# Side-chain recognition between a minibinder and a YtkA-like domain

The target was a YtkA-like domain-containing protein from Herpetosiphon, possibly a single domain of it: MLQAHLEQTPNTLGQHAIIITIQDNGAPLTTPAVQLETTMSHAGMASQMIPMESLGDGRYTANLNIDMLGEWVFIVHVPDPTGATSARQKTLPAFNIQ

The starting design was a helical minibinder of 79 residues: MNLENLTKEEVEEEVDEIRAEFAKAGNEIAYRAALIFIVRIEHIDLSPKEAAKFFKAFLKYLNNPEKMERFLKALKEMQ

The predicted pose of the binder on its target:
């Protein structure tokens, strides 16, 4: 089971350094190949895929320009540890930009 | 899997897998419905019995976009 936690939830428009902590069955994730999917809960913005940089200890970062008000949703895509070609995914709790 | 008693986290994990399969299949309507379901139940305090009930409703409405839309709207009202 993947767990993911967004550090310092964004609350304003503009550039943000997004940091997400990811665990796999309670252990820090170690793969360098995490991608971040960004979207809004309602239609009006297509999903975008952004590669994340590993910071160690299961922490991952990406820069994101938050350019719309509303409810944002992040999804982490993690390579399957068994070597399968499909990525494992975890949707994080939504947050609002007001 | 015991569909009578699932934690909210177990339901979210199952629906995330379903959402990923819809994305792979190019089914944007079902993908979005699954995403909204996960996002909305996160804000509702659900016992395992209640979470299982909501998951069953989600599965029931996968083939009926109009009923799914009404179900998801009702979840928003419960927040």
């Amino acid at each position: 089971m993947l767990q993911a936690h967004l550090e310092q939830t964004p609350n304003t428009l503009g550039q943000h350094a997004i940091i997400i902590t990811i665990q796999d069955n309670g252990a820090p994730l170690t793969t360098p190949a995490v991608q971040l999917e960004t979207t809004m809960s309602h239609a009006g913005m297509a999903s975008q895929m952004i590669p994340m940089e590993s910071l160690g200890d299961g922490r991952y970062t990406a820069n994101l320009n938050i350019d719309m008000l509303g409810e944002w949703v992040f999804i982490v895509h993690v390579p399957d540890p068994t070597g399968a070609t499909s990525a494992r995914q975890k949707t994080l709790p939504a947050f609002n930009i007001q | 899997m015991n569909l009578e008693n699932l934690t909210k986290e177990e339901v979210e994990e199952e629906v995330d897998e379903i959402r990923a399969e819809f994305a792979k299949a190019g089914n944007e309507i079902a993908y979005r419905a699954a995403l909204i379901f996960i996002v909305r139940i996160e804000h509702i305090d659900l016992s395992p019995k209640e979470a299982a009930k909501f998951f069953k409703a989600f599965l029931k409405y996968l083939n009926n976009p109009e009923k799914m839309e009404r179900f998801l709207k009702a979840l928003k009202e419960m927040q």

The site lay across the target's strands and adjoining loops, where the hydrophobic V73 and I75 were flanked by E37 and T39 and by the stretch from Q89 to A94. The binder met it with helices 1 and 2.

All structures and binding effects described here were computed, not measured. Each variant was made from, and compared with, the best design up to that point, called the parent sequence.

## R32K/R40F

R32K/R40F on the binder sent predicted binding far below that of the parent sequence. In helix 2, R32 had hydrogen-bonded to target T39 and the backbone of target M40, while R40 had no stable contact. The variant could not be placed reliably. Lysine may be a poor stand-in for arginine's multiple hydrogen-bond donors, although the phenylalanine could also have contributed.

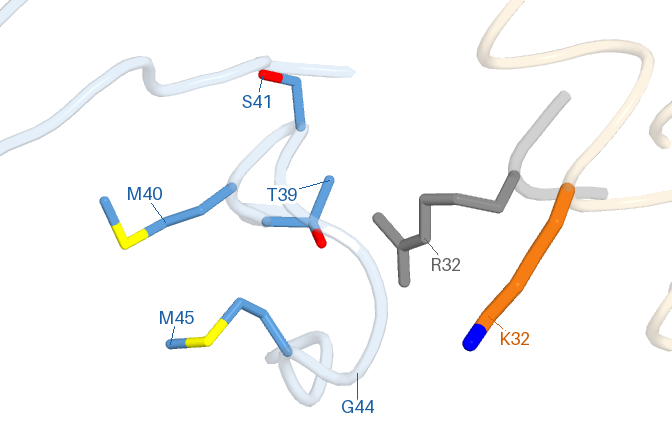
R32K beside target T39, M40 and M45, with the old side chain in gray, the new one in orange and target residues in blue. Dashes in these pictures mark polar contacts in a single prediction; some don't hold up in repeat predictions, and the text doesn't count them.

## D16K/V39I

Judged against the parent sequence, D16K/V39I greatly diminished predicted binding. Binder D16, in helix 1, had rested against target K90 and T91 and hydrogen-bonded to both the side chain and backbone of T91. Binder V39, in helix 2, had touched target V73 and A94. No dependable complex emerged. A lysine beside target K90 invites repulsion and isoleucine needs more room than valine, so either could have been responsible.

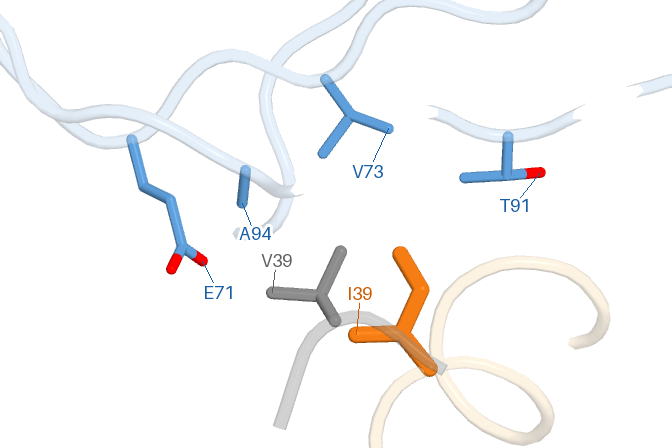
V39I near target E71, V73, T91 and A94.

## R19V

For R19V, predicted affinity was sharply down. The arginine, in helix 1, had lain against target I75 and hydrogen-bonded to target Q89 and T91. With valine, the binding geometry became uncertain. A short side chain branched at its beta carbon may lack the reach for this position, and such residues also tend to weaken helices.

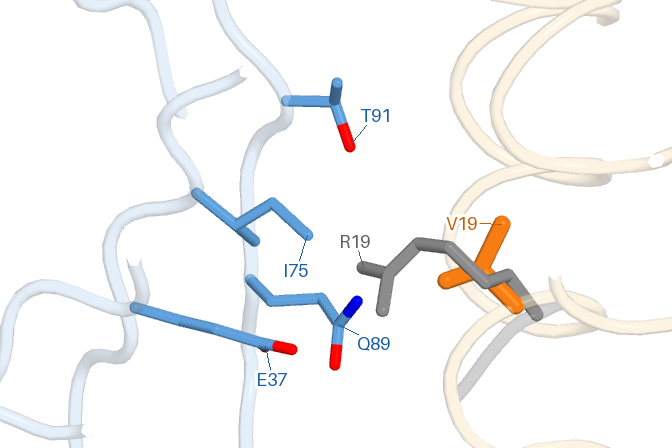
R19V with target E37, I75, Q89 and T91.

## R32I

R32I on the binder took predicted binding steeply down and left no credible bound arrangement. Isoleucine has no side-chain donors to replace the arginine's hydrogen bonds to target T39 and the M40 backbone. This single substitution suggested that position 32 needed polar reach, which hydrophobic bulk could not supply.

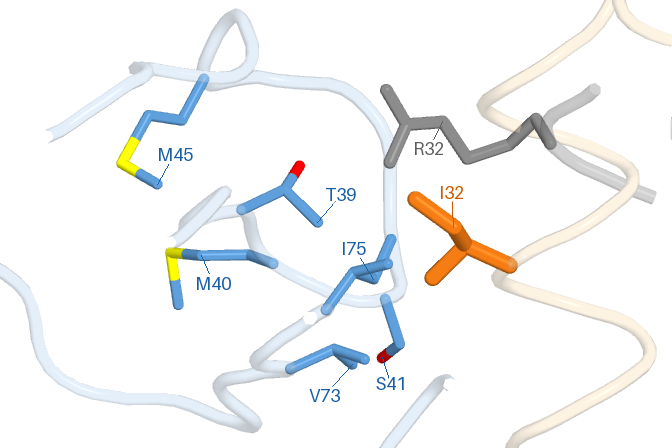
R32I, laid onto the parent's pose, near target T39, M40, S41 and M45.

## E13R

Relative to the parent sequence, E13R conferred much weaker predicted binding. Both the old and new side chains, in helix 1, touched target M1. Elsewhere, binder K24 reached target S86 and binder E42 bonded to the target A94 backbone, while binder Y31 lost its hydrogen bond to target S47 and binder I38 left target T91. The charge reversal may have shifted the fit, but these mixed changes did not explain so large a loss.

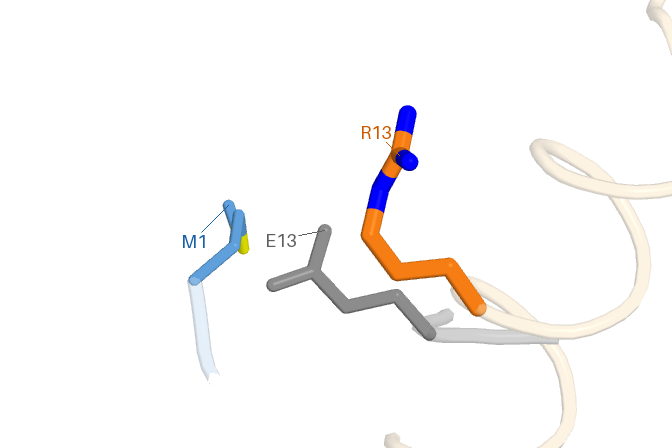
E13R beside target M1.

## E42S

Predicted affinity was essentially flat for E42S, and the parent sequence was kept. The glutamate, in helix 2, had leaned on target P93, which serine only grazed. Meanwhile binder E9 met target M1, and binder E12 formed a salt bridge with target K90. Either these gains compensated or the glutamate had contributed little.

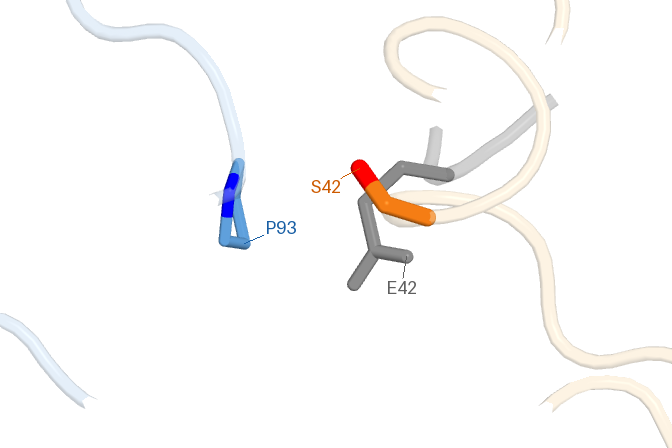
E42S beside target P93.

## E13L/D16F

With E13L/D16F on the binder, predicted binding fell heavily. These helix 1 acids had contacted target M1 and target K90 and T91, respectively, and their hydrophobic replacements gave no trustworthy placement. Phenylalanine cannot reproduce aspartate's side-chain hydrogen bonds, a plausible cost, though its effect was not separated from that of the leucine.

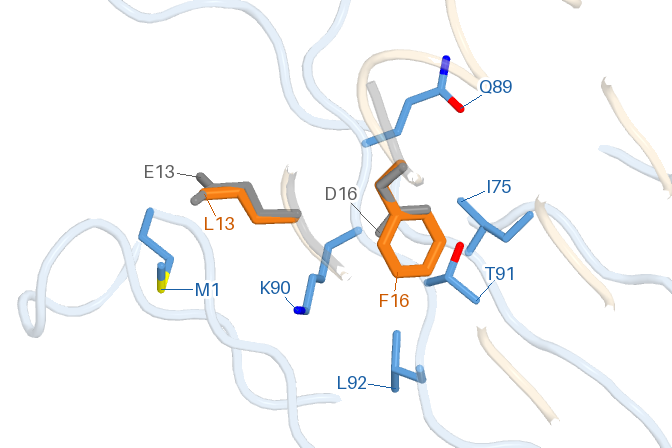
E13L/D16F, laid onto the parent's pose, with target M1, Q89, K90 and T91.

## E42Q/A52S

Judged against the parent sequence, E42Q/A52S improved predicted binding. Binder Q42 kept the glutamate's contact with target P93 and added a hydrogen bond to the target T91 backbone. An amide can donate to a backbone carbonyl, as a carboxylate cannot, which may explain the gain. Position 52, in helix 3, had no lasting contact before or after, but an indirect contribution remained possible. Both substitutions were carried forward.

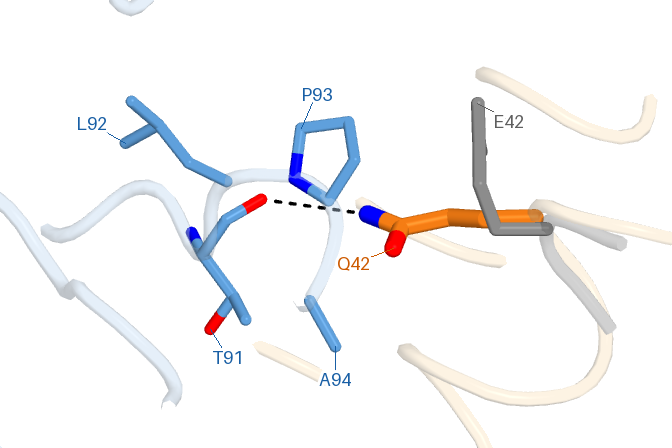
E42Q alongside target T91, L92, P93 and A94.

## D16Y/A20Q

For D16Y/A20Q, computed affinity was far lower. Binder Y16 still hydrogen-bonded to target T91 but lay against target Q89 instead of K90. One helical turn along, binder A20 had only brushed target Q89, whereas Q20 bonded to target S86 and the A87 backbone. Binder R40 and H43 also gained contacts, with target E71 and P93.

However, binder E13, R19 and I38 lost their packing against target M1, I75 and T91, respectively. The larger side chains may have won peripheral contacts at the expense of a close central fit.

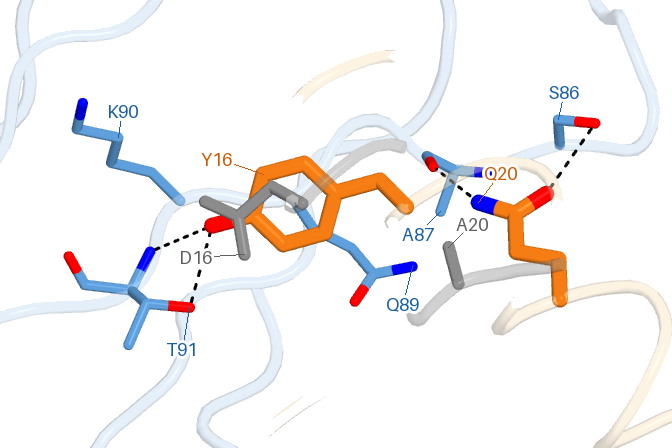
D16Y/A20Q with target S86, A87, Q89, K90 and T91.

## I44L/A74K

I44L/A74K on the binder raised predicted binding far above that of the parent sequence. Neither position 44, in a loop, nor position 74, in helix 4, made a persistent target contact before or after. The only gain was a salt bridge between binder R40 and target E71, which had also appeared in the poorly performing D16Y/A20Q. The contacts therefore explained little, and an effect on the binder's own fold was a possibility. Both substitutions entered the parent sequence.

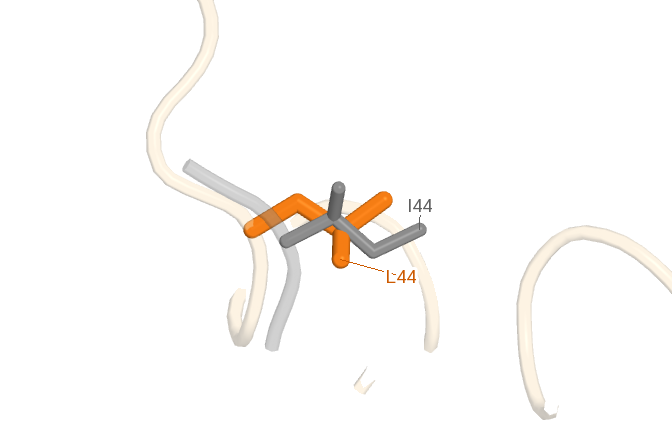
I44L, with no target residue close enough to be drawn.

## E10S/R32Q

Compared with the parent sequence, E10S/R32Q conferred far poorer predicted binding. Binder E10, in helix 1, had only skimmed target M1, and serine made no regular contact. Binder R32 had touched target H42 and bonded to target T39 and the M40 and M45 backbones. The variant sat differently on the target, with Q32 bonding to the target T91 backbone instead. Together with R32I, this suggested that the arginine helped fix the binder's orientation.

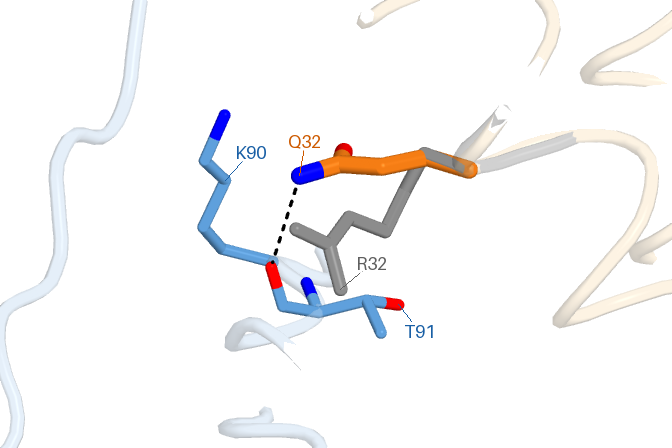
R32Q near target K90 and T91, with the old binder laid onto the new pose.

## R32P/Q42L

Modelled affinity dropped sharply for R32P/Q42L, and no convincing complex formed. Proline removed the arginine's bonds around target T39, M40 and M45 and would be expected to distort helix 2. Leucine could not make the glutamine's hydrogen bond to the target T91 backbone. Since losing R32 alone had already proved costly, the result said little about leucine at position 42.

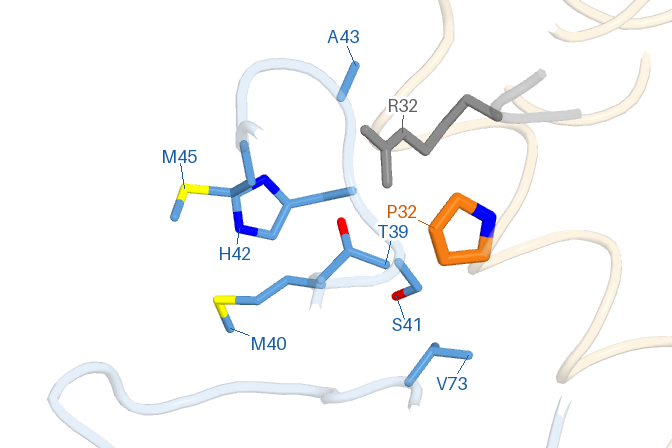
R32P, laid onto the parent's pose, with target T39, M40, H42 and M45.

## D16E/Q42S

D16E/Q42S on the binder lowered predicted binding by a wide margin. Binder E16 preserved the aspartate's contact with target K90 and its bonds to target T91, but binder S42 lost the glutamine's hold on target T91 and P93. Binder R19 and L35 gained contacts with target T91, and binder Y31 with target E37. The salt bridge from binder E12 to target K90 disappeared, as did the contact of binder V39 with target A94.

Serine had been tolerated at position 42 when it replaced glutamate. The loss here could thus reflect removal of the amide, the longer acid at position 16, or both.

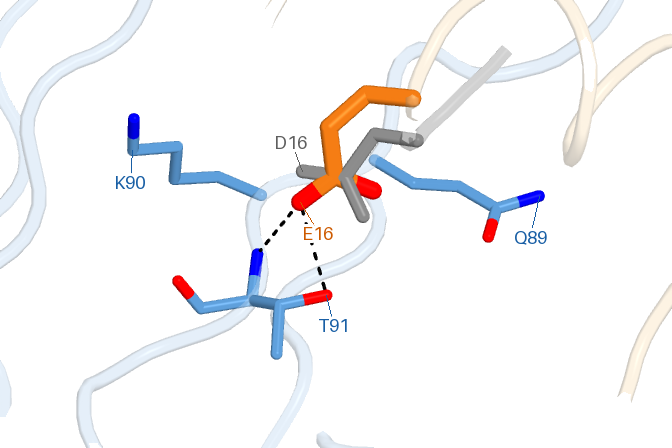
D16E with target Q89, K90 and T91.

## A20V/Q42N

Against the parent sequence, A20V/Q42N greatly reduced predicted binding and left the binder's position unresolved. Binder A20 had sat at the edge of contact with target Q89, where valine added branched bulk. Asparagine kept the amide of binder Q42 but shortened it by one carbon, perhaps too much to reach the target backbone near T91 and P93. Neither substitution was tested alone.

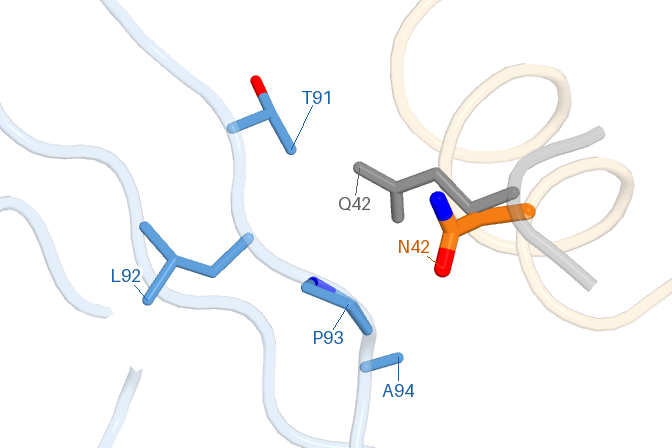
Q42N alongside target T91, L92, P93 and A94.

## I29Q

For I29Q, predicted affinity was about level, and the substitution was not retained. Neither side chain at this helix 2 position engaged the target consistently, which probably explains why a hydrophobic residue could become polar with so little effect.

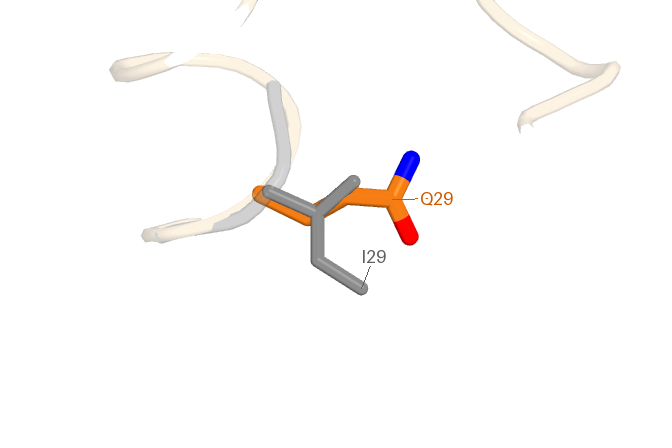
I29Q, with no target residue close enough to be drawn.

## R19I/L35H

With R19I/L35H on the binder, predicted binding was far down and no reliable arrangement was found. Binder R19 had touched target I75 and bonded to target Q89, while binder L35, in helix 2, had covered target V73 and I75. Isoleucine repeated the beta branching of R19V, and histidine put a polar ring against a hydrophobic patch. Either could have accounted for the decline.

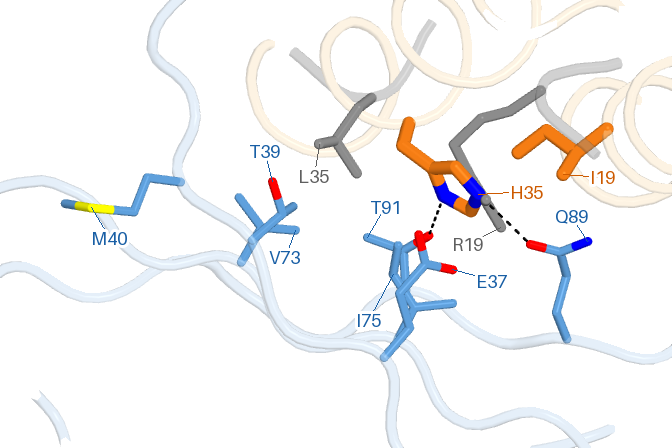
R19I/L35H with target V73, I75, Q89 and T91.

## R19M

Judged against the parent sequence, R19M conferred stronger predicted binding and was carried forward. Methionine gave up the arginine's hydrogen bond to target Q89 and only lightly touched target I75, Q89 and T91. Binder D16 now packed against and bonded to target Q89, as the backbone of binder A20 also bonded to it. The salt bridges from binder E12 and R40 to target K90 and E71 were lost, along with a contact between binder I36 and target S41.

The arginine's charge was evidently dispensable. Unlike valine or isoleucine, methionine is long, flexible and favorable in helices, and it may have filled the space while freeing target Q89 for other partners.

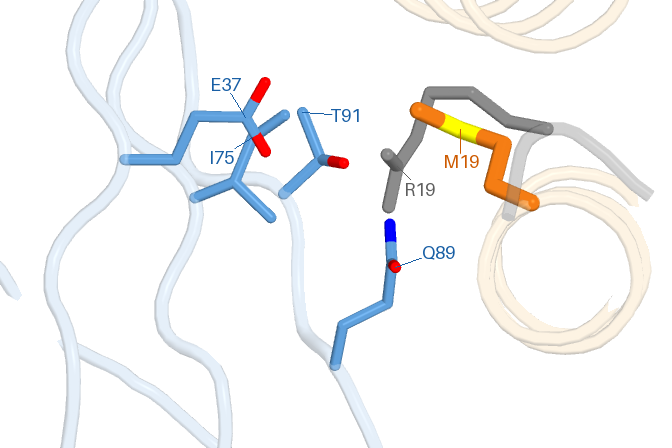
R19M with target E37, I75, Q89 and T91.

## K24Q

Computed affinity was little changed by K24Q, so the parent sequence stood. Lysine and glutamine at this helix 1 position both rested on target S86, suggesting that the charge mattered little. Binder D16 lost its hydrogen bond to target Q89 and binder V39 its contact with target S41, with no clear penalty. That hydrogen bond alone was therefore unlikely to explain the benefit of R19M.

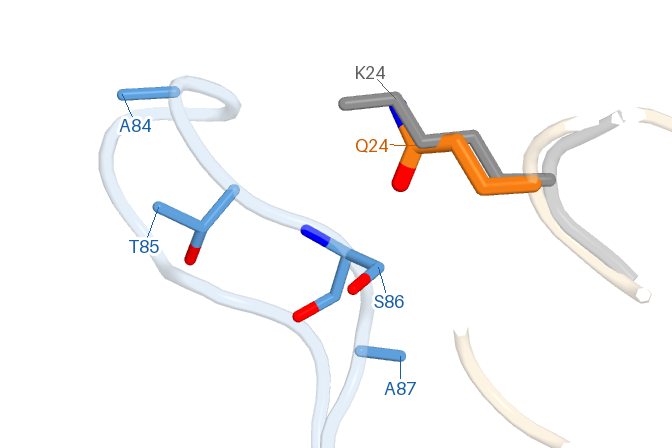
K24Q beside target A84, T85, S86 and A87.

## D16V/Q42M

For D16V/Q42M on the binder, predicted binding was much weaker, with no well-defined complex. Binder D16 had bonded to target Q89 and T91, while binder Q42 by now bonded to the target L92 and A94 backbones and lay against P93. The hydrophobic replacements probably removed polar anchors from both helices at once, although their separate costs were unknown.

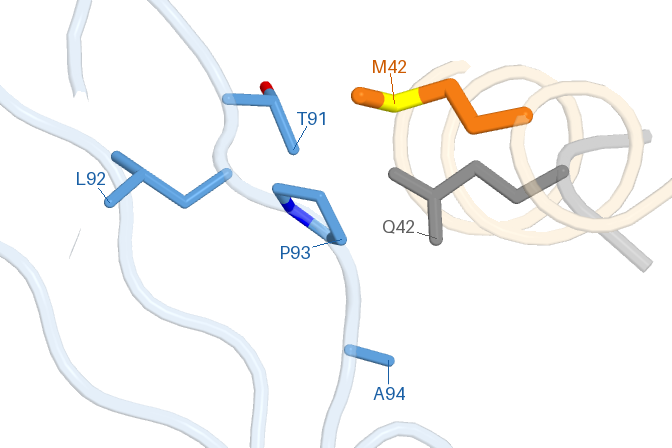
Q42M alongside target T91, L92, P93 and A94.

## The resulting design

The best design carried R19M/E42Q/I44L/A52S/A74K. Its interface was modelled with confidence, and its predicted binding was far better than that of the starting design.

Its sequence was: MNLENLTKEEVEEEVDEIMAEFAKAGNEIAYRAALIFIVRIQHLDLSPKEASKFFKAFLKYLNNPEKMERFLKKLKEMQ

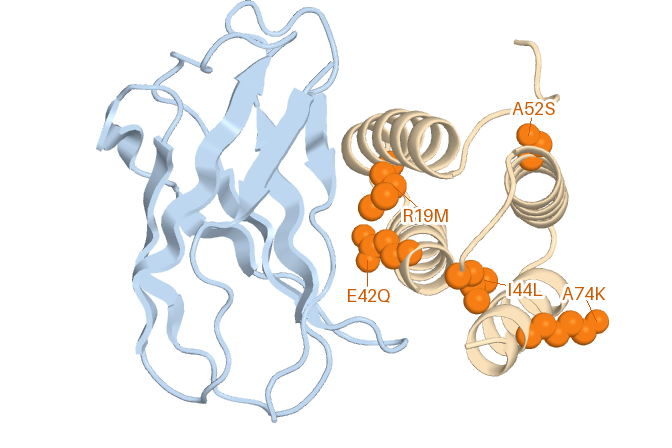
The final complex, with the target in pale blue, the binder in pale orange and the side chains that differ from the start as orange spheres.

## What the target asks of a binder

The predictions favored a hydrophobic center bordered by well-placed hydrogen bonds. Binder L35 covered target T39, V73 and I75, binder V39 met target S41 and V73, and binder I38 rested on target T91. Around them, binder Y31 and H43 bonded to target E37 and E71. These roles were inferred mainly from the structures, since none of these positions was changed alone.

Three polar side chains appeared to anchor the binder. Arginine was favored at position 32, where it reached target T39 and the backbones of M40, H42 and M45. Aspartate was favored at position 16, against target Q89 to T91, and glutamine at position 42, along the target backbone around P93. Every variant replacing R32, D16 or Q42 fared far worse, though only R32 was replaced in isolation.

Position 19 favored a long side chain without beta branching, with methionine ahead of arginine. Position 20 did best as a small alanine, on the evidence of paired substitutions, while positions 24 and 29 tolerated glutamine. The predictions argued against valine at position 19, arginine in place of E13, and hydrophobic replacements for the polar anchors. They also favored keeping L44 and K74 together, a pair that brought the largest predicted improvement without any steady contact with the target.